Biochemist: The target is a bacterial DUF2442 domain-containing protein.

Its sequence: MPTSTSDLLAARAVDVKVTNDELTVQLEDGRTLAVPLVWYPRLLHGSKRERARWRFIGRGVGIHWPSLDEDISVEGLLAGRRSAESQESLKRWFEARMSARPNKRIQPTARRARRG

The starting minibinder: QIDLAKEYVVEVELVVFELLYGGAGSSEELRKKVPRKEMAEFMRKVYKLVKRIKNKKDLEKVIKELEDYSKRFSKGMQELTKEVAKELKKLLQ

Predicted starting complex, target first:
């Protein structure tokens, strides 16, 4: 008989940092977990401001980025789970972002190259 | 009692987040069958609705509204929403 009660008491995040290369999460039990940022394309392609705007879900079991509409669970990070978002879904997300930011002086080359 | 609204927000978000994005729990197989877009749209609706919860009666209305909202999605999301509703109803006790 599987017992999952202890699994529901997973570690909680107490701090989050996003750099150009990594997502780093400080855990309540003192551990620091760092994963490659490429695991989460929305974070990878988000602006510095968008990456910095996050909040805890459930007192640290999850992390939500409102401007990127990205949710990451601490339990998932510990299990090595990456984004499961399809390339088609990610492309639509990029297109919606471009429509919401008119009059940019610098053309985002990476976003245009990902249309194919 | 007047601070219960903040506790409902935290607990409702926790329950739904764990069922949609949690680890290898009882809902993992259901999540594999649900498109990510549907989970994101559902979670966005949750973030909006929890702001309205002040008491158990509001929570009952939110649960019903989430069940109705899920009908626009795949059968997989509808089944996952049944688990969401089941867990949220525990907060009424």
């Amino acid at each position: 008989m599987p017992t999952s009660t202890s699994d529901l008491l997973a570690a909680r995040a107490v701090d989050v940092k996003v750099t150009n290369d990594e997502l780093t999460v400080q855990l309540e039990d003192g551990r620091t977990l760092a994963v490659p940022l490429v695991w989460y394309p929305r974070l990878l392609h988000g602006s510095k401001r968008e990456r910095a705007r996050w909040r805890f879900i459930g007192r640290g079991v999850g992390i939500h980025w409102p401007s990127l509409d990205e949710d990451i669970s601490v339990e998932g990070l510990l299990a090595g789970r990456r984004s499961a978002e399809s390339q088609e879904s990610l492309k639509r997300w990029f297109e919606a972002r471009m429509s919401a930011r008119p009059n940019k002086r610098i053309q985002p080359t990476a976003r245009r190259a990902r249309r194919g | 009692q007047i601070d219960l609204a903040k506790e409902y927000v935290v607990e409702v978000e926790l329950v739904v987040f764990e069922l949609l994005y949690g680890g290898a729990g009882s809902s993992e197989e259901l999540r594999k069958k649900v498109p990510r877009k549907e989970m994101a749209e559902f979670m966005r609706k949750v973030y909006k609705l929890v702001k309205r919860i002040k008491n158990k009666k509001d929570l009952e209305k939110v649960i019903k509204e989430l069940e109705d909202y899920s009908k626009r999605f795949s059968k997989g999301m509808q089944e996952l929403t049944k688990e969401v509703a089941k867990e949220l109803k525990k907060l009424l006790q």

All structures and binding outcomes here are computed predictions, not measurements.

How does a variant with V10I, E13I and Y47W fare?

Structural biologist: It is computed to be unfavorable, so the starting design remains the current lead. Originally, binder Glu13 forms a salt bridge with target Arg55, Tyr47 hydrogen-bonds to target Asp71, and Val10 grazes target Arg59. Removing those polar groups may hurt, but the variant cannot be placed reliably, leaving its contacts unknown.

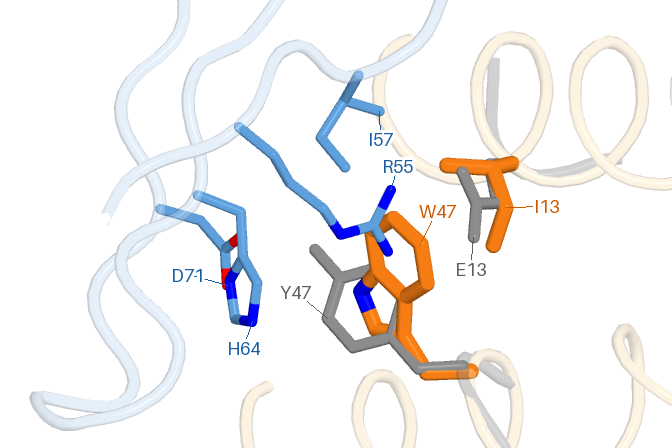
Y47W and E13I overlaid on the earlier pose near target Arg55 and Asp71, with old side chains gray, new ones orange and target residues blue. Here and below, any dashes link polar atoms that lie close in one sampled model; some don't hold up in repeat predictions, and the text doesn't count them.

Biochemist: What about V10Q, F17R and G22Y?

Structural biologist: That set is also computed to be unfavorable, again without a dependable pose. Phe17, in the binder's first helix, lies against target Ile57, Gly62, Asp71 and Ser73. Arginine may suit that partly nonpolar patch poorly, though any of the three mutations could contribute.

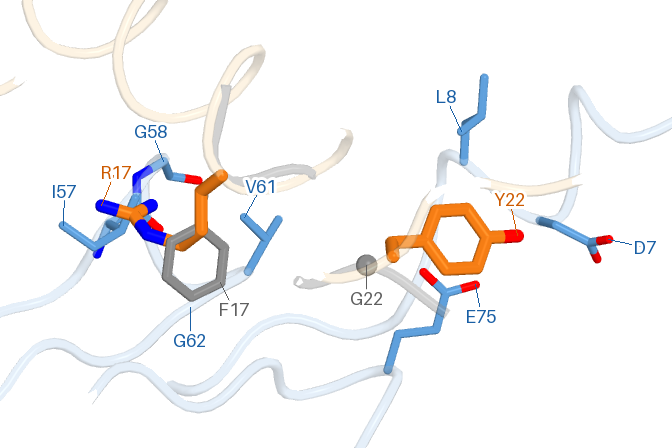
F17R and G22Y overlaid on the earlier pose, near target Ile57, Gly62 and Glu75.

Biochemist: And Y21F with Y47Q?

Structural biologist: Computed to be strongly favorable, this becomes the current lead. Binder Phe21 still rests on target Asp71, while Gln47 gives up tyrosine's hydrogen bond and only brushes target Ile57. The pose shifts: binder Glu13 bonds to the backbone of target Gly58, and salt bridges to target Arg55 and Arg59 disappear. These contacts don't readily explain the gain.

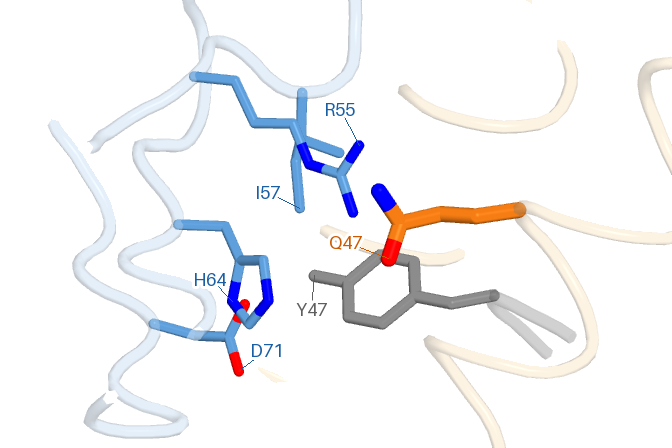
Y47Q beside target Ile57, His64 and Asp71.

Biochemist: What does L14E do?

Structural biologist: It is computed to be unfavorable. Binder Glu14 keeps leucine's contact with target Val61 and adds a salt bridge to target Arg12. However, binder Arg44 loses its hold on target His64 and Asp71, which may outweigh that.

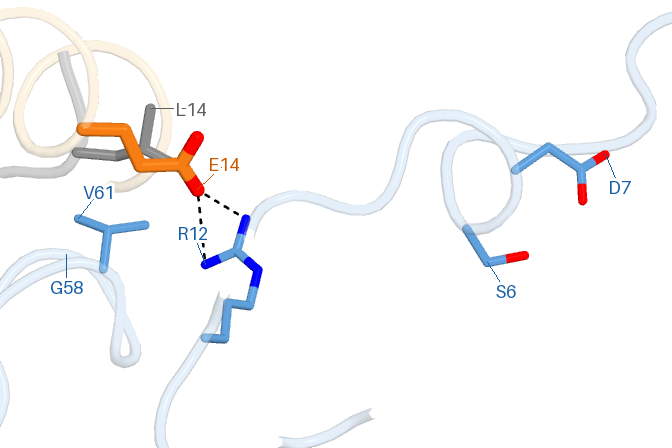
L14E near target Arg12 and Val61.

Biochemist: Suppose L14E comes with E18V and Q47Y?

Structural biologist: Together they are computed to be favorable, and all three carry forward. Binder Glu14 now pairs with target Arg12 and Arg59. Val18 keeps touching target Val61 while removing a negative charge near target Glu75. The restored Tyr47 regains target Ile57, His64 and Asp71, and binder Glu11 and Glu13 recover their salt bridges. Better charge matching and packing plausibly both help.

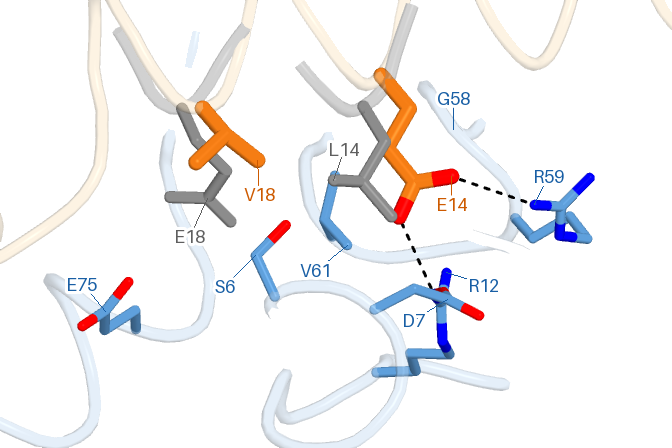
L14E and E18V near target Arg12, Arg59, Val61 and Glu75.

Biochemist: How about A40K, in the third helix?

Structural biologist: This mutation is computed to be favorable and joins the current lead. Binder Ala40 has no lasting contact, whereas lysine reaches target Asp69 and Asp71, forming salt bridges to both and a hydrogen bond to the Asp69 backbone. A long, positive side chain appears to complement this acidic stretch.

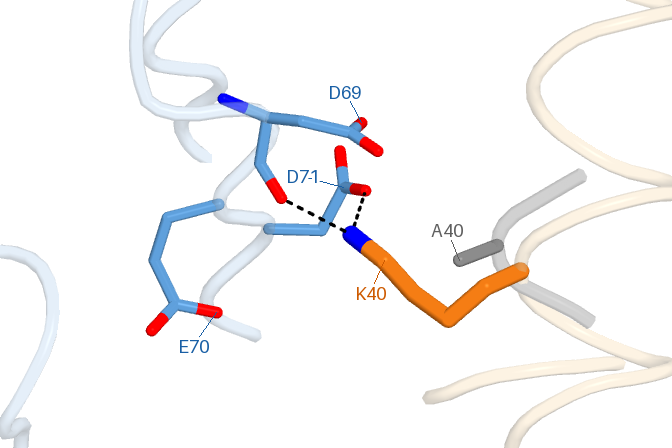
A40K beside target Asp69, Glu70 and Asp71.

Biochemist: What happens with F17L and R36K?

Structural biologist: The pair is computed to be strongly unfavorable. Binder Leu17 keeps target Ile57, Val61 and Gly62 but misses Asp71, Ile72 and Ser73, which the larger ring reaches. Binder Lys36 loses arginine's contacts with target Glu70 and Glu85. Both replacements may simply lack reach.

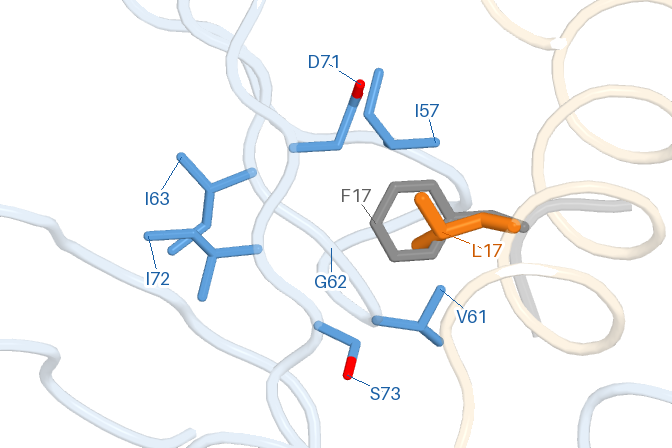
F17L among target Ile57, Val61, Asp71 and Ser73.

Biochemist: And R44N?

Structural biologist: It is computed to be about neutral, and the current lead keeps Arg44. Asparagine replaces the salt bridge to target Asp69 with a hydrogen bond, suggesting that a polar contact suffices here.

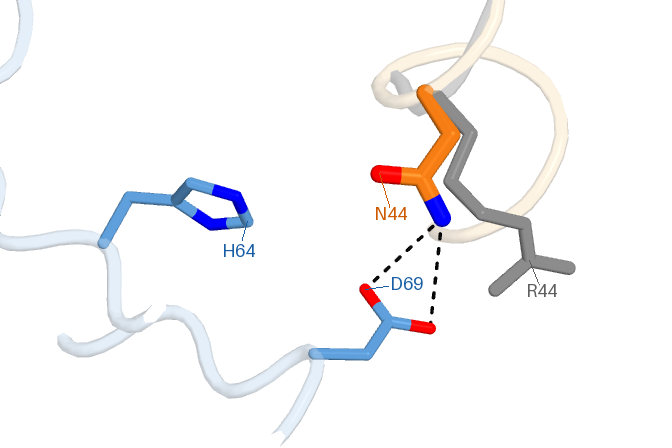
R44N near target His64 and Asp69.

Biochemist: What of E11D, E14G and F17Q together?

Structural biologist: They are computed to be markedly unfavorable. Binder Asp11 still pairs with target Arg59, but Gly14 has no side chain to offer target Arg12. In a shifted pose, binder Gln17 hydrogen-bonds to target Asp71 and the Ile63 backbone while covering less of the patch than phenylalanine. The new bonds apparently cannot offset the losses.

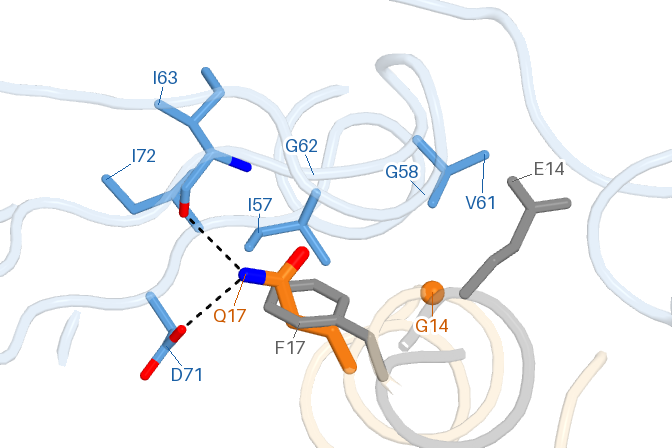
F17Q and E14G near target Val61, Ile63 and Asp71.

Biochemist: How does K40R compare?

Structural biologist: The swap is computed to be unfavorable. Binder Arg40 touches target Asp69 but loses lysine's salt bridges and sits against the positively charged target Arg42. Charge alone seems insufficient; lysine's compact tip probably fits the aspartates better.

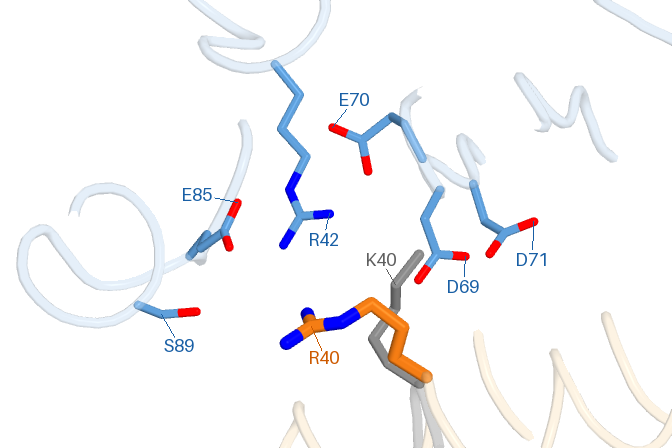
K40R near target Arg42, Asp69 and Asp71.

Biochemist: And R36Q with Y47D?

Structural biologist: This variant is computed to be highly unfavorable. Binder Gln36 loses the salt bridge to target Glu70, and Asp47 forfeits the ring's contacts with target Ile57, His64 and Asp71. Binder Lys40 loses its salt bridges too, so much of the third helix's modelled grip goes.

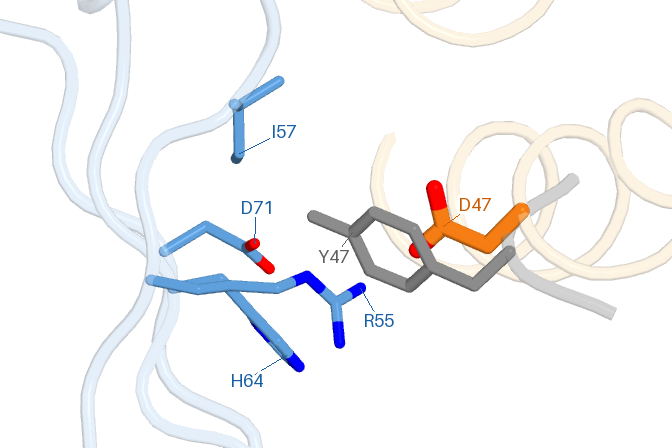
Y47D near target Arg55, Ile57, His64 and Asp71.

Biochemist: What do E14W, F17Q and G23E give?

Structural biologist: A result computed to be strongly unfavorable, with no trustworthy pose to explain it. The mutations remove the acid facing target Arg12, the ring on target Ile57, and a loop glycine whose backbone bonds to target Glu75. Glutamate there might repel Glu75.

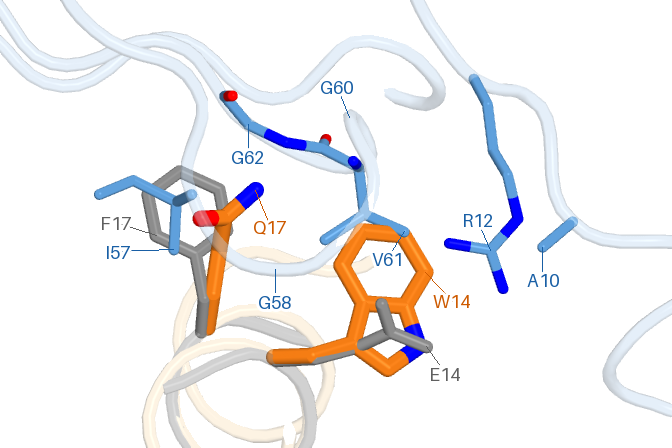
F17Q and E14W overlaid on the earlier pose, near target Arg12, Ile57 and Val61.

Biochemist: How about F21Y and R44K?

Structural biologist: They are computed to be unfavorable, although binder Tyr21 keeps the backbone bonds to target Ser73 and Arg81, and Lys44 still pairs with target Asp69. Elsewhere, binder Lys40 loses its bridge to target Asp71, and Gly22 its bond to target Arg81, so the cost may be indirect.

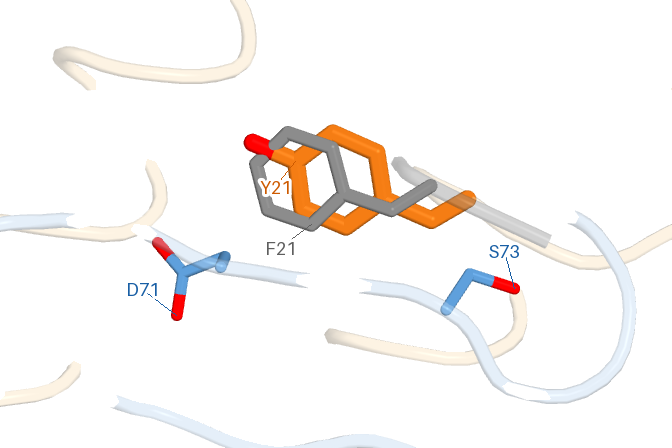
F21Y beside target Asp71 and Ser73.

Biochemist: What does Y47Q do alone in the current lead?

Structural biologist: Here it is computed to be strongly unfavorable. Binder Gln47 only skims target Ile57 and His64 and loses the hydrogen bond to Asp71. Tyrosine seems valuable for combining a packing ring with a hydroxyl. The earlier gain involving Y47Q may therefore reflect Y21F or that variant's shifted pose.

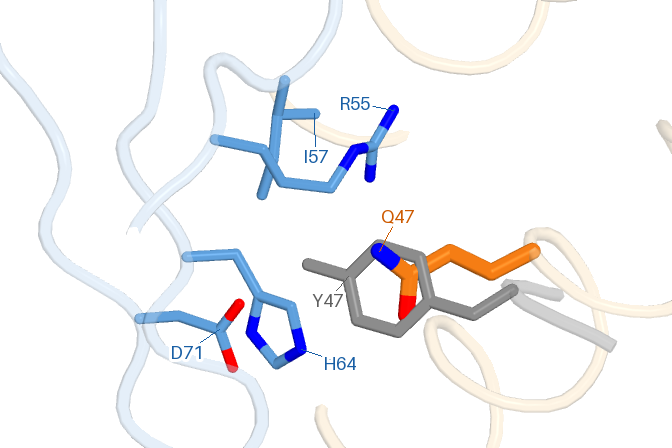
Y47Q near target Arg55, Ile57, His64 and Asp71.

Biochemist: And E14K, F17L and R36S?

Structural biologist: That combination is computed to be very unfavorable. Binder Lys14 cannot pair with target Arg12, Leu17 retains only target Ile57 and Val61, and Ser36 loses target Glu70. The pose also moves, and no single mutation can take the blame.

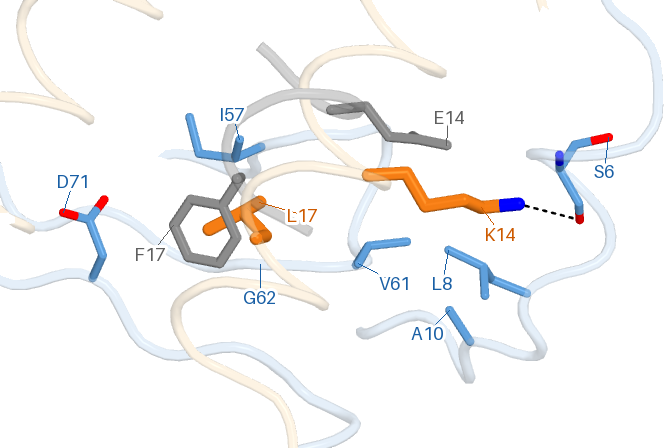
F17L and E14K near target Ile57, Val61 and Gly62.

Biochemist: What about E11Q with E13Q?

Structural biologist: The change is computed to be strongly unfavorable. These binder positions lose their salt bridges to target Arg59 and Arg55, respectively. Since glutamine is about the size of glutamate, charge probably matters at one or both.

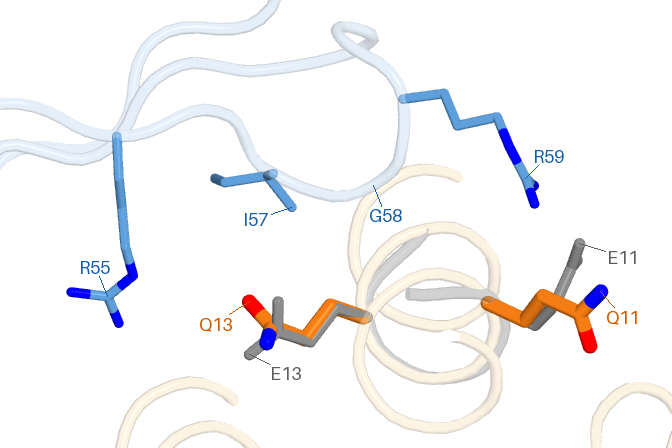
E13Q and E11Q near target Arg55 and Arg59.

Biochemist: How do E13V and Y47S fare?

Structural biologist: Jointly they are computed to be highly unfavorable. Neither new binder residue keeps a stable target contact, and the binder adopts a different pose, perhaps because it loses both the bridge to target Arg55 and the tyrosine's packing.

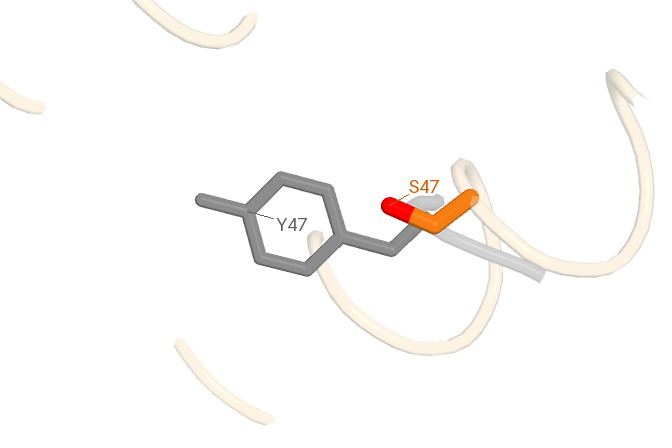
Y47S with the old binder overlaid on the new pose and no target residue close enough to draw.

Biochemist: And K40H?

Structural biologist: It is computed to be strongly unfavorable. Binder His40 scarcely reaches target Asp69 and Asp71, and binder Arg36 loses its bridge to target Glu70. Histidine is shorter than lysine and mostly uncharged, which likely accounts for the difference.

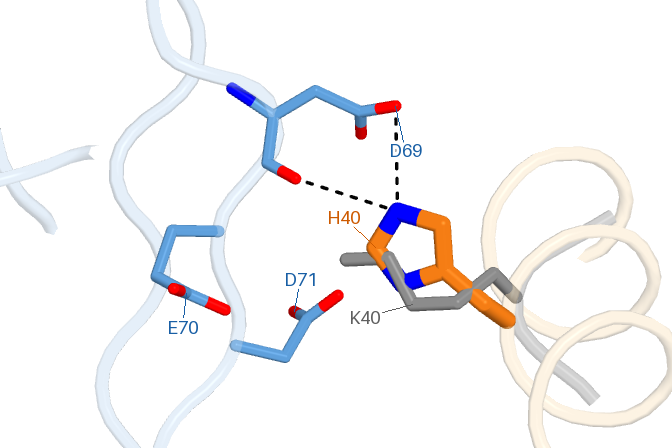
K40H beside target Asp69, Glu70 and Asp71.

Biochemist: Which design is best overall?

Structural biologist: The one carrying L14E, E18V, Y21F and A40K, with Tyr47 restored. It is computed to be far more favorable than the start, with a confidently predicted interface.

Its sequence: QIDLAKEYVVEVEEVVFVLLFGGAGSSEELRKKVPRKEMKEFMRKVYKLVKRIKNKKDLEKVIKELEDYSKRFSKGMQELTKEVAKELKKLLQ

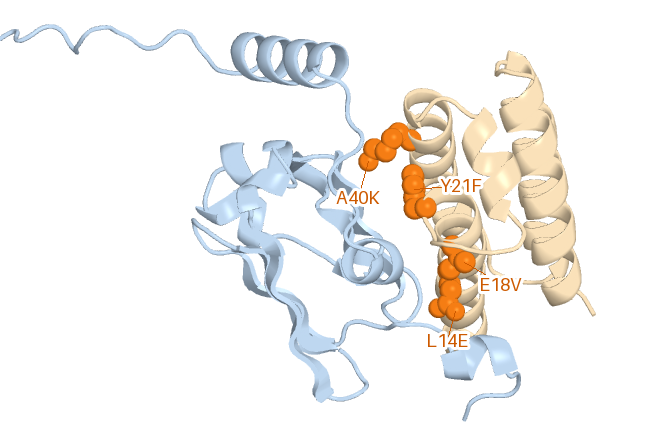
The whole final complex, with the target pale blue, the binder pale orange and side chains that differ from the start as orange spheres.

Biochemist: So what does this target want from a binder?

Structural biologist: The predictions favor two aromatic anchors with matching charges around them. Binder Phe17 spans the target strands from Ile57 and Val61 across to Ser73, while Tyr47 lies on target Ile57 and His64 and bonds to Asp71.

On the binder's first helix, they favor glutamates at 11, 13 and 14 facing target Arg59, Arg55 and Arg12, although Glu14 brings a gain only alongside Val18 and Tyr47. Binder Phe21, Gly22 and Gly23 add backbone hydrogen bonds. On the third helix, they favor Arg36 and specifically Lys40 opposite target Asp69, Glu70 and Asp71, while position 44 tolerates asparagine.

In this design, the predictions argue against smaller or nonaromatic residues at 17 and 47, neutralizing or reversing the acids at 11, 13 and 14, and arginine or histidine at 40.